The target is a PTS EIIA type-2 domain-containing protein from Enterococcus.

Target sequence: MLNQDFVYFDEEYSTAQELLSSVAKDLYEKGYVKETYEQSIISREEKYPTGLKLAGLNVAICHTEPKNVTKNTFFLVKPAKPVVFRNAETLELLPVDLVIGLVFTDGKIHLKNLSSLAQLFTNQQFIEEIKLADSKEKLMSVFSHFAQLGGEETCSE

Starting minibinder: NEKEKQRKQFIIIAMFGSAFGNMGAVERAFRKFTKDFSRKEKLAIIELLGENFSESLADFLRELLNQ

Predicted starting complex, target first:
């Protein structure tokens, strides 16, 4: 499911824009996205914020248009301290604990992975284990374990 | 296309909102992000959510559509 190269743990970011810019540059350098991706995902988040207030965990589900992507992946950021995004529904400021990026070249695959991700977040044990994860390796282990229980298709890498 | 972005925004809120029992957020998002959609376009989204996520969510949205 997750590529170790795009799992970021315990780093500090001053703003959502800084976080997205940092990840976008890494994705571009590694050949996963086009030069247009950084501005596209930042602009999309500004106009259509993706912050979600869940039971005990605030998340952002960042994404942009497939035309900016050359190779499928996810990215995952659990920052050292919450980063302020905006709530997708209310547009109010929301301190986010976990940022998940959907980076896909195909709208159908994007929808399938979004659905699978939403279903993982119905599992309270998954949420608790994400909250307690104290390393990049633990984060990846939690996602891998619960994705296997769901049996869902993930990133083609 | 702005309509495609609005559709995806609604889908995200509907999936996650319903998963966490916040049907108020789902209803508000439905009214806000699909307000300029035809009945046929709204039904297509509802069927997509039923087929790919939750029949219960689709049923809820069908009830909203018929109000």
């Amino acid at each position: 499911m997750l590529n170790q190269d795009f799992v970021y743990f315990d780093e500090e970011y001053s703003t959502a824009q800084e976080l997205l810019s940092s990840v976008a540059k890494d994705l571009y350098e590694k050949g996963y996205v086009k030069e247009t991706y950084e501005q596209s995902i930042i602009s999309r988040e500004e106009k259509y914020p993706t912050g979600l207030k869940l039971a005990g965990l605030n998340v952002a589900i960042c994404h942009t248009e497939p035309k900016n992507v050359t190779k499928n992946t996810f990215f995952l950021v659990k920052p050292a301290k919450p980063v302020v995004f905006r709530n997708a529904e209310t547009l109010e400021l929301l301190p986010v604990d976990l940022v998940i990026g959907l980076v896909f070249t195909d709208g159908k695959i994007h929808l399938k992975n979004l659905s699978s991700l939403a279903q993982l977040f119905t599992n309270q044990q998954f949420i608790e284990e994400i909250k307690l994860a104290d390393s990049k390796e633990k984060l990846m282990s939690v996602f891998s374990h619960f994705a296997q229980l769901g049996g869902e298709e993930t990133c083609s890498e | 296309n702005e309509k495609e972005k609005q559709r995806k925004q609604f889908i995200i809120i509907a999936m996650f909102g319903s998963a966490f029992g916040n049907m108020g957020a789902v209803e508000r998002a439905f009214r806000k992000f699909t307000k300029d959609f035809s009945r046929k376009e709204k039904l297509a989204i509802i069927e997509l959510l039923g087929e790919n996520f939750s029949e219960s969510l689709a049923d809820f949205l069908r009830e909203l559509l018929n109000q």

Every structure and outcome here was computed, and none was measured.

## E2W

The first mutant put E2W at the start of the binder's first helix and ranked about level with the starting design. E2 had made a salt bridge with target K47 and both packed against and hydrogen-bonded to Y48. Tryptophan found no lasting partner, and the binder took a different pose. The starting sequence remained the working design.

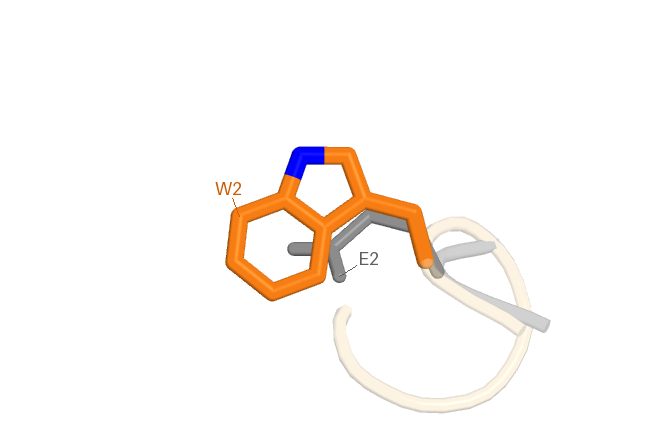
E2W with the old binder laid onto the new pose, old side chain gray and new one orange; target residues, blue in close-ups, are too distant to appear here. These views use one predicted model apiece and draw its polar contacts as dashes; the text goes by what most predictions agree on, which may be fewer bonds.

## I11R

I11R, also in helix 1, left the rank essentially unchanged and was not kept. The isoleucine had only grazed target L111 and L114, while the arginine lay against target E89 in a different pose. That contact belonged to another arrangement of the complex, so it was no simple addition to the original interface.

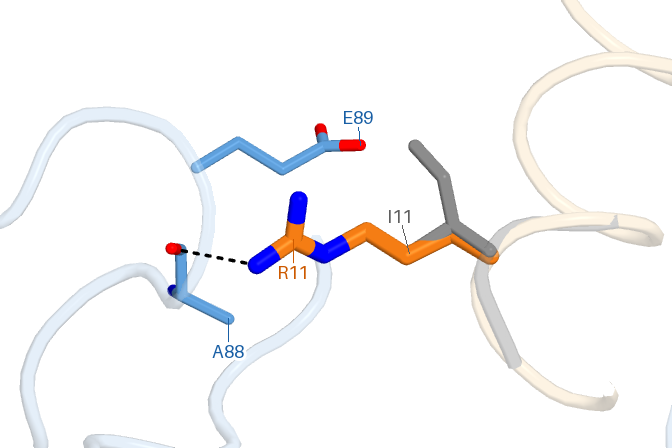
I11R beside target A88 and E89, with the old binder laid onto the new pose.

## F20L

With F20L, farther along helix 1, the mutant ranked much like the working design and was set aside. F20 had rested on target L54, A55, F121 and I127. The binder docked differently, and leucine met target L102, F104 and L111, apparently trading one hydrophobic patch for another.

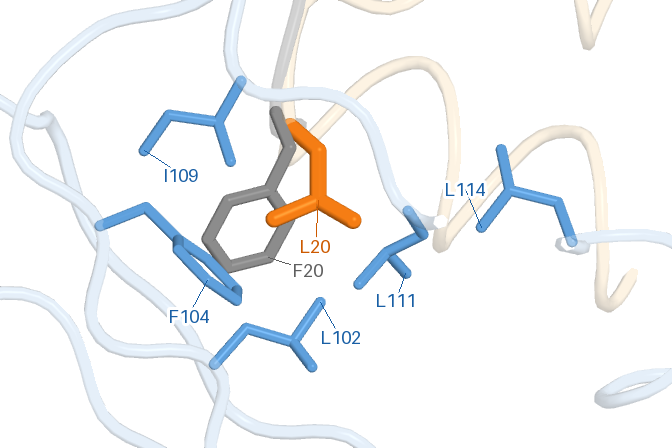
F20L near target L102, F104 and L111, with the old binder laid onto the new pose.

## F53D

The helix 3 substitution F53D ranked lower and was dropped. The ring had packed against target A118 and Q119, and with aspartate the binder could not be placed reliably. A short, charged side chain is costly to strip of water and probably made a poor replacement for that nonpolar surface.

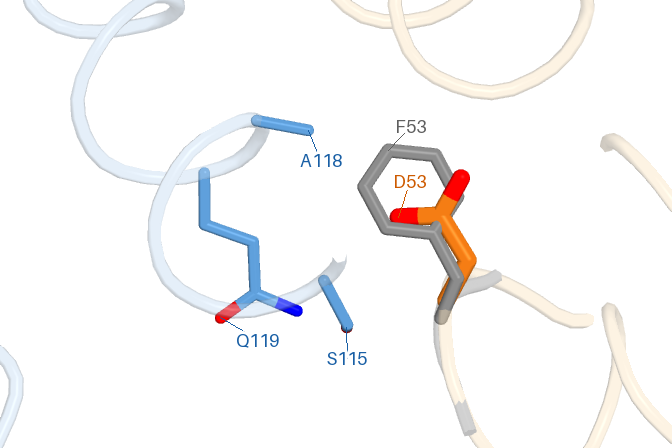
F53D laid onto the earlier design's pose, with target S115, A118 and Q119.

## M15N

Back in helix 1, M15N made no real difference to the rank, so methionine stayed. It had lain against target L114 and S115, whereas the shorter, polar asparagine hydrogen-bonded to target H63. The pose changed too, making this a poor test of what the original site preferred.

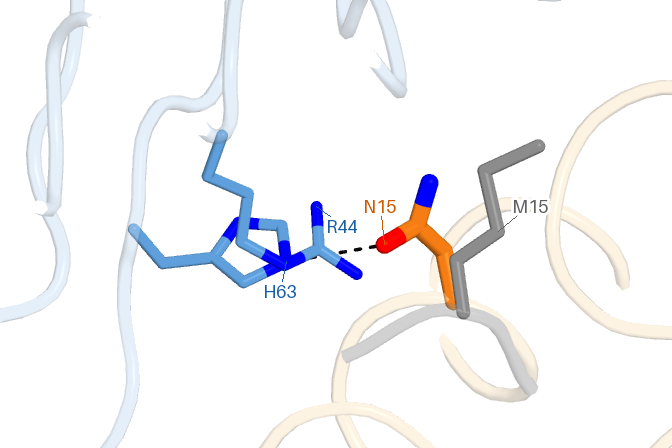
M15N with target R44 and H63, the old binder laid onto the new pose.

## I12K

I12K, in the middle of helix 1, ranked far higher and became the working design. Isoleucine had packed against target H63 and L114. Lysine lay along target I61 and hydrogen-bonded to its backbone and to H63, while binder Q9 lost its hydrogen bond to target R44.

Lysine carries a hydrogen-bond donor on a long, flexible hydrocarbon stem, so it can pack while reaching polar groups. That may have helped seat the helix in this design, though it did not prove the new bonds essential.

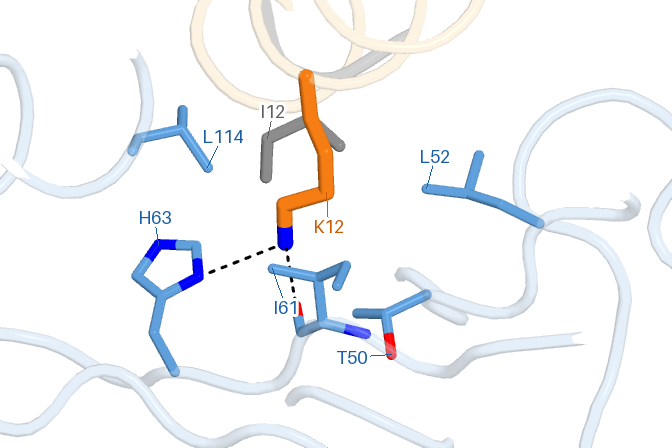
I12K among target T50, L52, I61, H63 and L114.

## R28K

In helix 2, the conservative substitution R28K ranked lower, and arginine was retained. R28 had packed against target E89 and formed a salt bridge with it, but lysine held no stable contact. Binder Q9 also lost a hydrogen bond to the target's A88 backbone, and new contacts from binder K5, K12 and M15 did not compensate. Positive charge alone seemed insufficient, perhaps because engaging E89 took arginine's longer reach and broad tip.

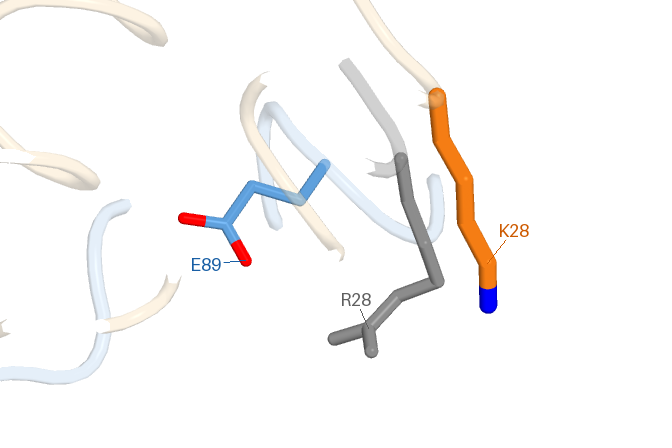
R28K next to target E89.

## K8D

Reversing a charge in helix 1 with K8D produced a mutant that ranked far higher. K8 had only brushed target R44 and H63, and aspartate formed a salt bridge with R44. Removing a positive charge from beside that arginine may have mattered as much as the new pairing. K8D joined I12K in the working design.

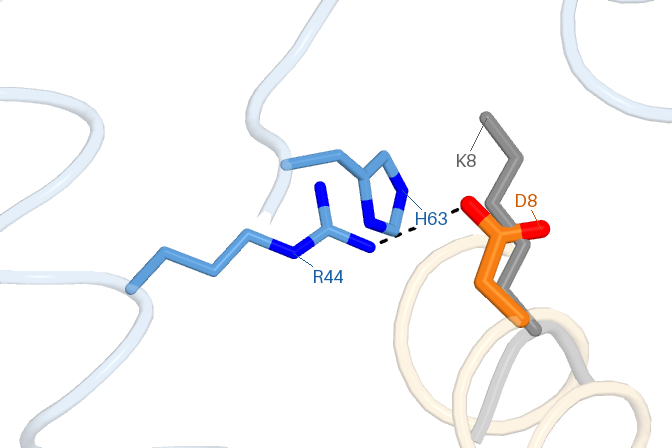
K8D with target R44 and H63.

## F20Q

The helix 1 mutant F20Q ranked higher, and the substitution was carried forward. Phenylalanine had packed against target L54, A55, F121 and I127. Glutamine kept the L54 contact and hydrogen-bonded to the backbones of A55 and F121. Nearby, binder M15 gained packing with target A118, and binder A19 with F121, although binder K5 and Q9 gave up contacts. A less bulky, polar side chain may have suited this spot's exposed backbone and let the helix settle.

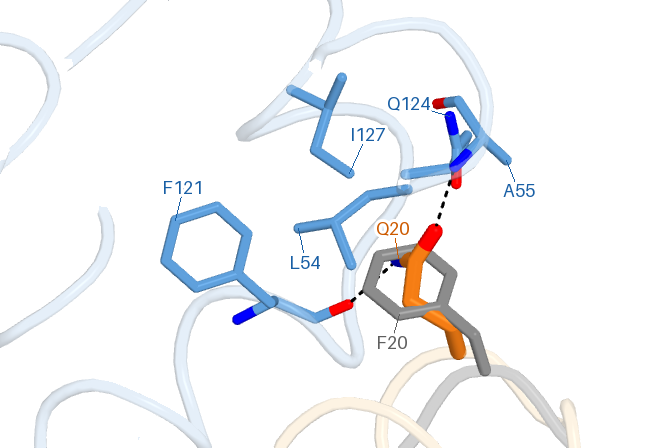
F20Q among target L54, A55, F121, Q124 and I127.

## D8H

D8H ranked on a par with the working design, which kept its aspartate. The salt bridge to target R44 disappeared, but histidine preserved the packing against target H63 and added packing and a hydrogen bond with H110. A negative charge was therefore not required at this helix 1 position. Either the new contacts compensated, or the main benefit had been removing lysine.

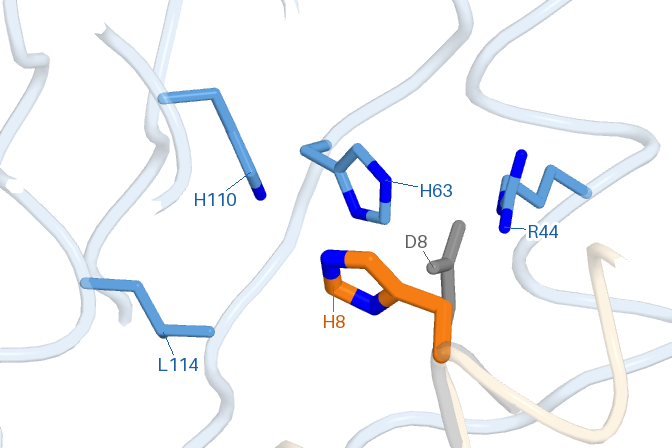
D8H with target R44, H63, H110 and L114.

## E2M

At the tip of helix 1, E2M brought no appreciable change in rank and was not adopted. Methionine lost the salt bridge to target K47 and the hydrogen bond to Y48, which it merely skimmed. Binder K5 also came up against the like-charged target R44. The glutamate's bonds may have been worth little, as is common where water competes for polar groups.

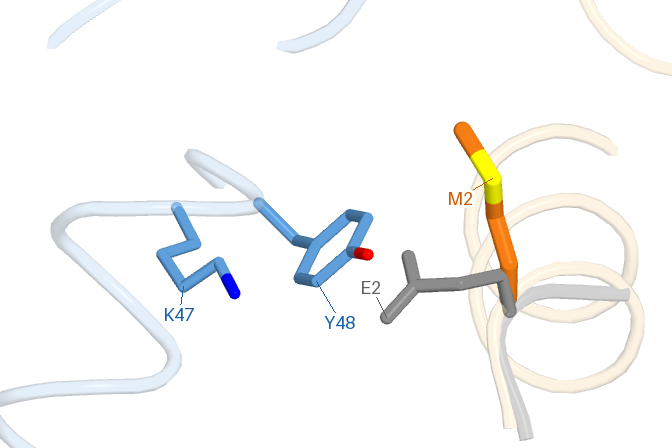
E2M near target K47 and Y48.

## F16Q

F16Q, in helix 1, ranked far lower and was rejected. F16 had nestled in a hydrophobic pocket formed by target L52, I61, L114, L117, A118 and F121. In a shifted pose, glutamine touched target L52 and K53 and hydrogen-bonded to N87, E89 and the K53 backbone, while binder M15 came away from target L114 and S115. The new polar bonds apparently could not repay the loss of a buried aromatic ring.

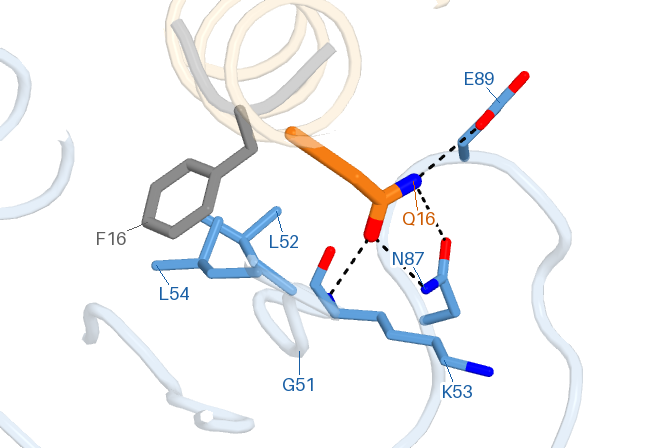
F16Q with target L52, K53, N87 and E89, the old binder laid onto the new pose.

## E2I

The rank held steady with E2I, and the working design stayed as it was. Like methionine, isoleucine gave up the glutamate's bonds to target K47 and Y48 for a glancing contact with Y48. Together with the tryptophan mutant, this suggested that the binder's second residue contributed little.

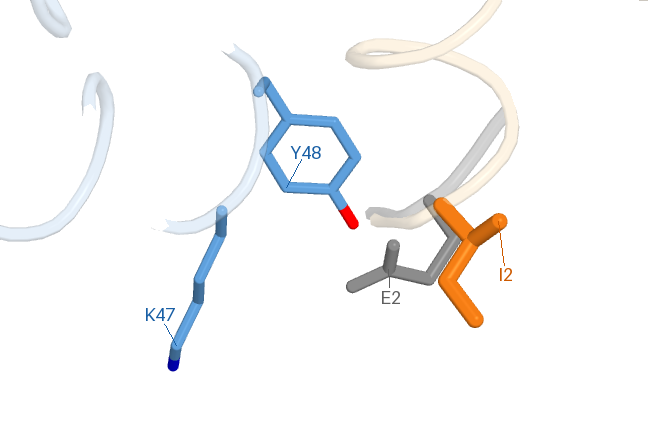
E2I near target K47 and Y48.

## Q20S

Shortening a helix 1 side chain with Q20S gave a comparable rank, so glutamine remained. Serine still touched target L54 but lacked the hydrogen bonds to the A55 and F121 backbones, while binder Q9 regained its bond to the target's A88 backbone. The earlier gain at position 20 may thus have owed more to replacing a bulky hydrophobic group with a polar one than to glutamine's particular bonds.

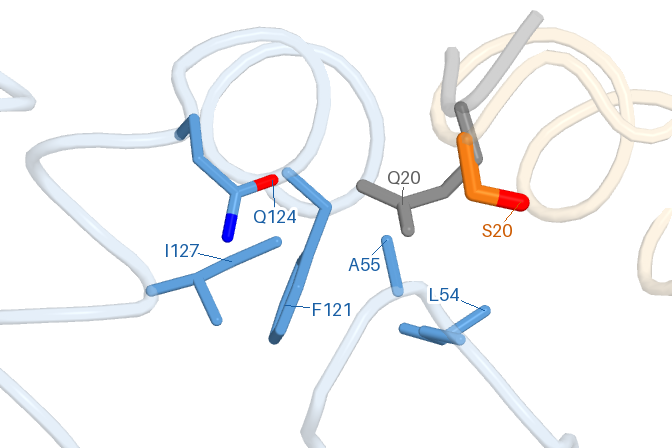
Q20S among target L54, A55, F121, Q124 and I127.

## A19R

A19R, late in helix 1, ranked neither clearly higher nor lower and was left out. Alanine had sat against target F121 and T122. Arginine packed against target A118 and T122 and hydrogen-bonded to Q119, but the backbones of binder N52 and F53 lost their bonds to target S115 and Q119. Gains on one helix may have been offset on another.

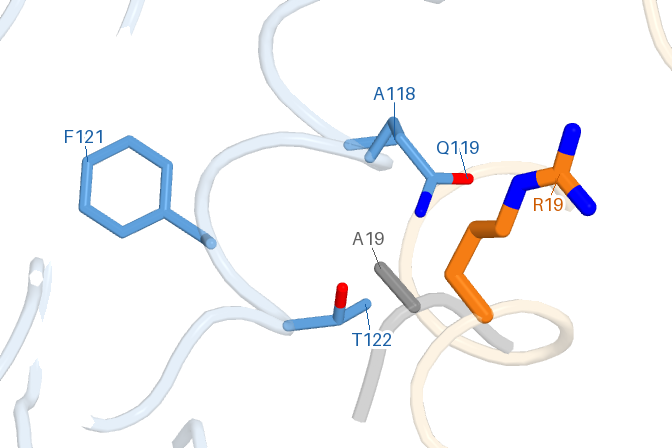
A19R with target A118, Q119, F121 and T122.

## K32M

The helix 2 mutant K32M roughly matched the working design in rank and did not replace it. Lysine had hydrogen-bonded to the backbone of target E89, a residue that methionine scarcely reached. Several helix 1 contacts were reshuffled as well. Unlike binder R28, which engaged the same glutamate, K32 appeared dispensable.

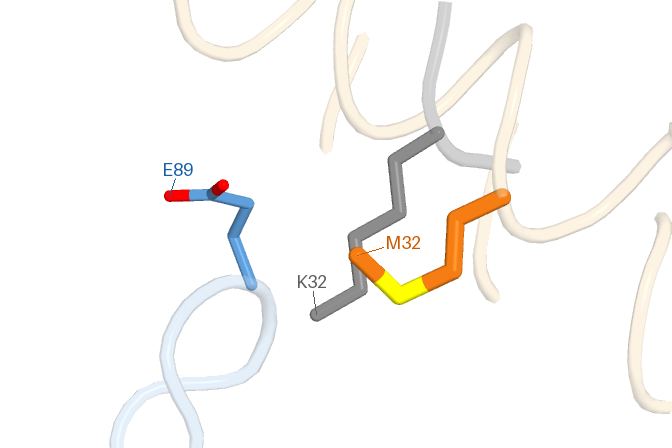
K32M next to target E89.

## K12V

With K12V in helix 1, the rank stayed about the same, and lysine was kept. Valine packed against target L114, giving up lysine's packing with I61 and its hydrogen bonds to H63 and the I61 backbone. Packing increased around binder E2, K5 and Q6 and decreased around M15 and A19.

The contacts did not explain why valine matched lysine when the similar isoleucine had ranked so far below it. The binder had since acquired D8 and Q20, which may have made it less dependent on position 12.

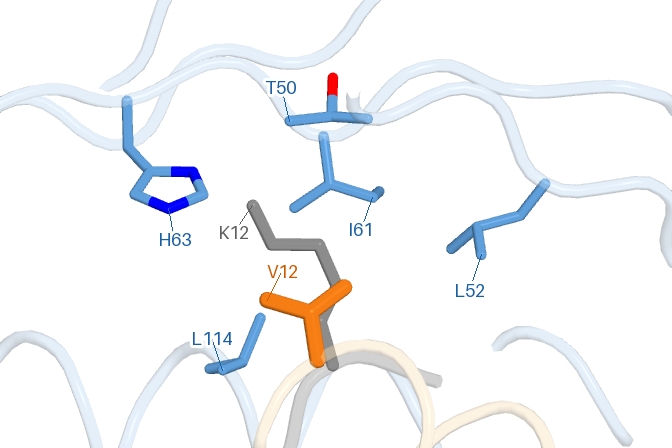
K12V among target T50, L52, I61, H63 and L114.

## F53L

F53L, in helix 3, ranked alongside the working design and was not taken up. Leucine still packed against target S115 and Q119, although the A118 contact and the bond from the binder's backbone to Q119 were gone. Set beside the aspartate result, which came from an earlier design, this suggested that hydrophobic bulk mattered more here than an aromatic ring.

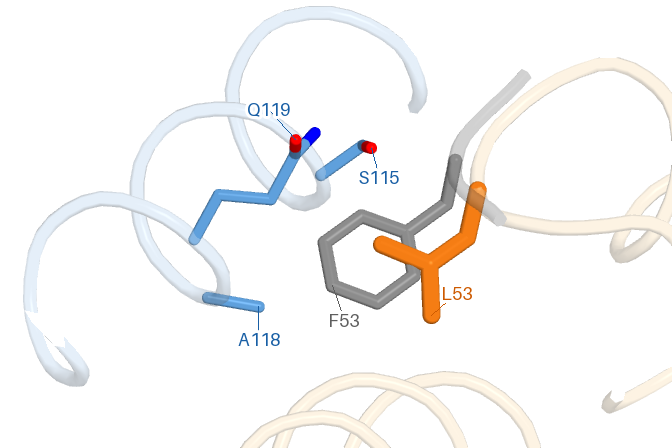
F53L with target S115, A118 and Q119.

## The final design

The best design overall combined K8D, I12K and F20Q. It ranked far higher than the starting sequence, and its interface was predicted with confidence.

Final sequence: NEKEKQRDQFIKIAMFGSAQGNMGAVERAFRKFTKDFSRKEKLAIIELLGENFSESLADFLRELLNQ

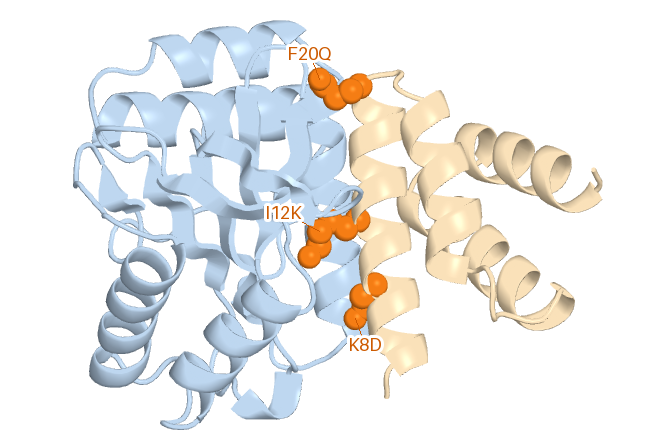
The final complex, with the target pale blue, the binder pale orange and the side chains changed by K8D, I12K and F20Q as orange spheres.

## What this target wants

The predictions favor an interface carried by the binder's first helix, with a large hydrophobic residue such as F16 filling the pocket of target L52, I61, L114, L117, A118 and F121. Polar side chains suit the positions around that anchor. Position 8 favors aspartate or histidine near target R44 and H63, and position 20 favors glutamine or serine beside target L54. Lysine is a good choice at position 12, reaching target I61 and H63, although valine did about as well once D8 and Q20 were present.

On the supporting helices, the predictions favor arginine at binder position 28 to pair with target E89, and phenylalanine or leucine at position 53 against target S115 and Q119. Binder positions 2, 19 and 32 tolerated the substitutions tried.

For predicted binding, the choices to avoid are glutamine at 16, aspartate at 53, lysine at 8 or 28, and a return to isoleucine at 12 or phenylalanine at 20. Extra hydrogen bonds are not expected to help if they come at the cost of emptying the hydrophobic pocket.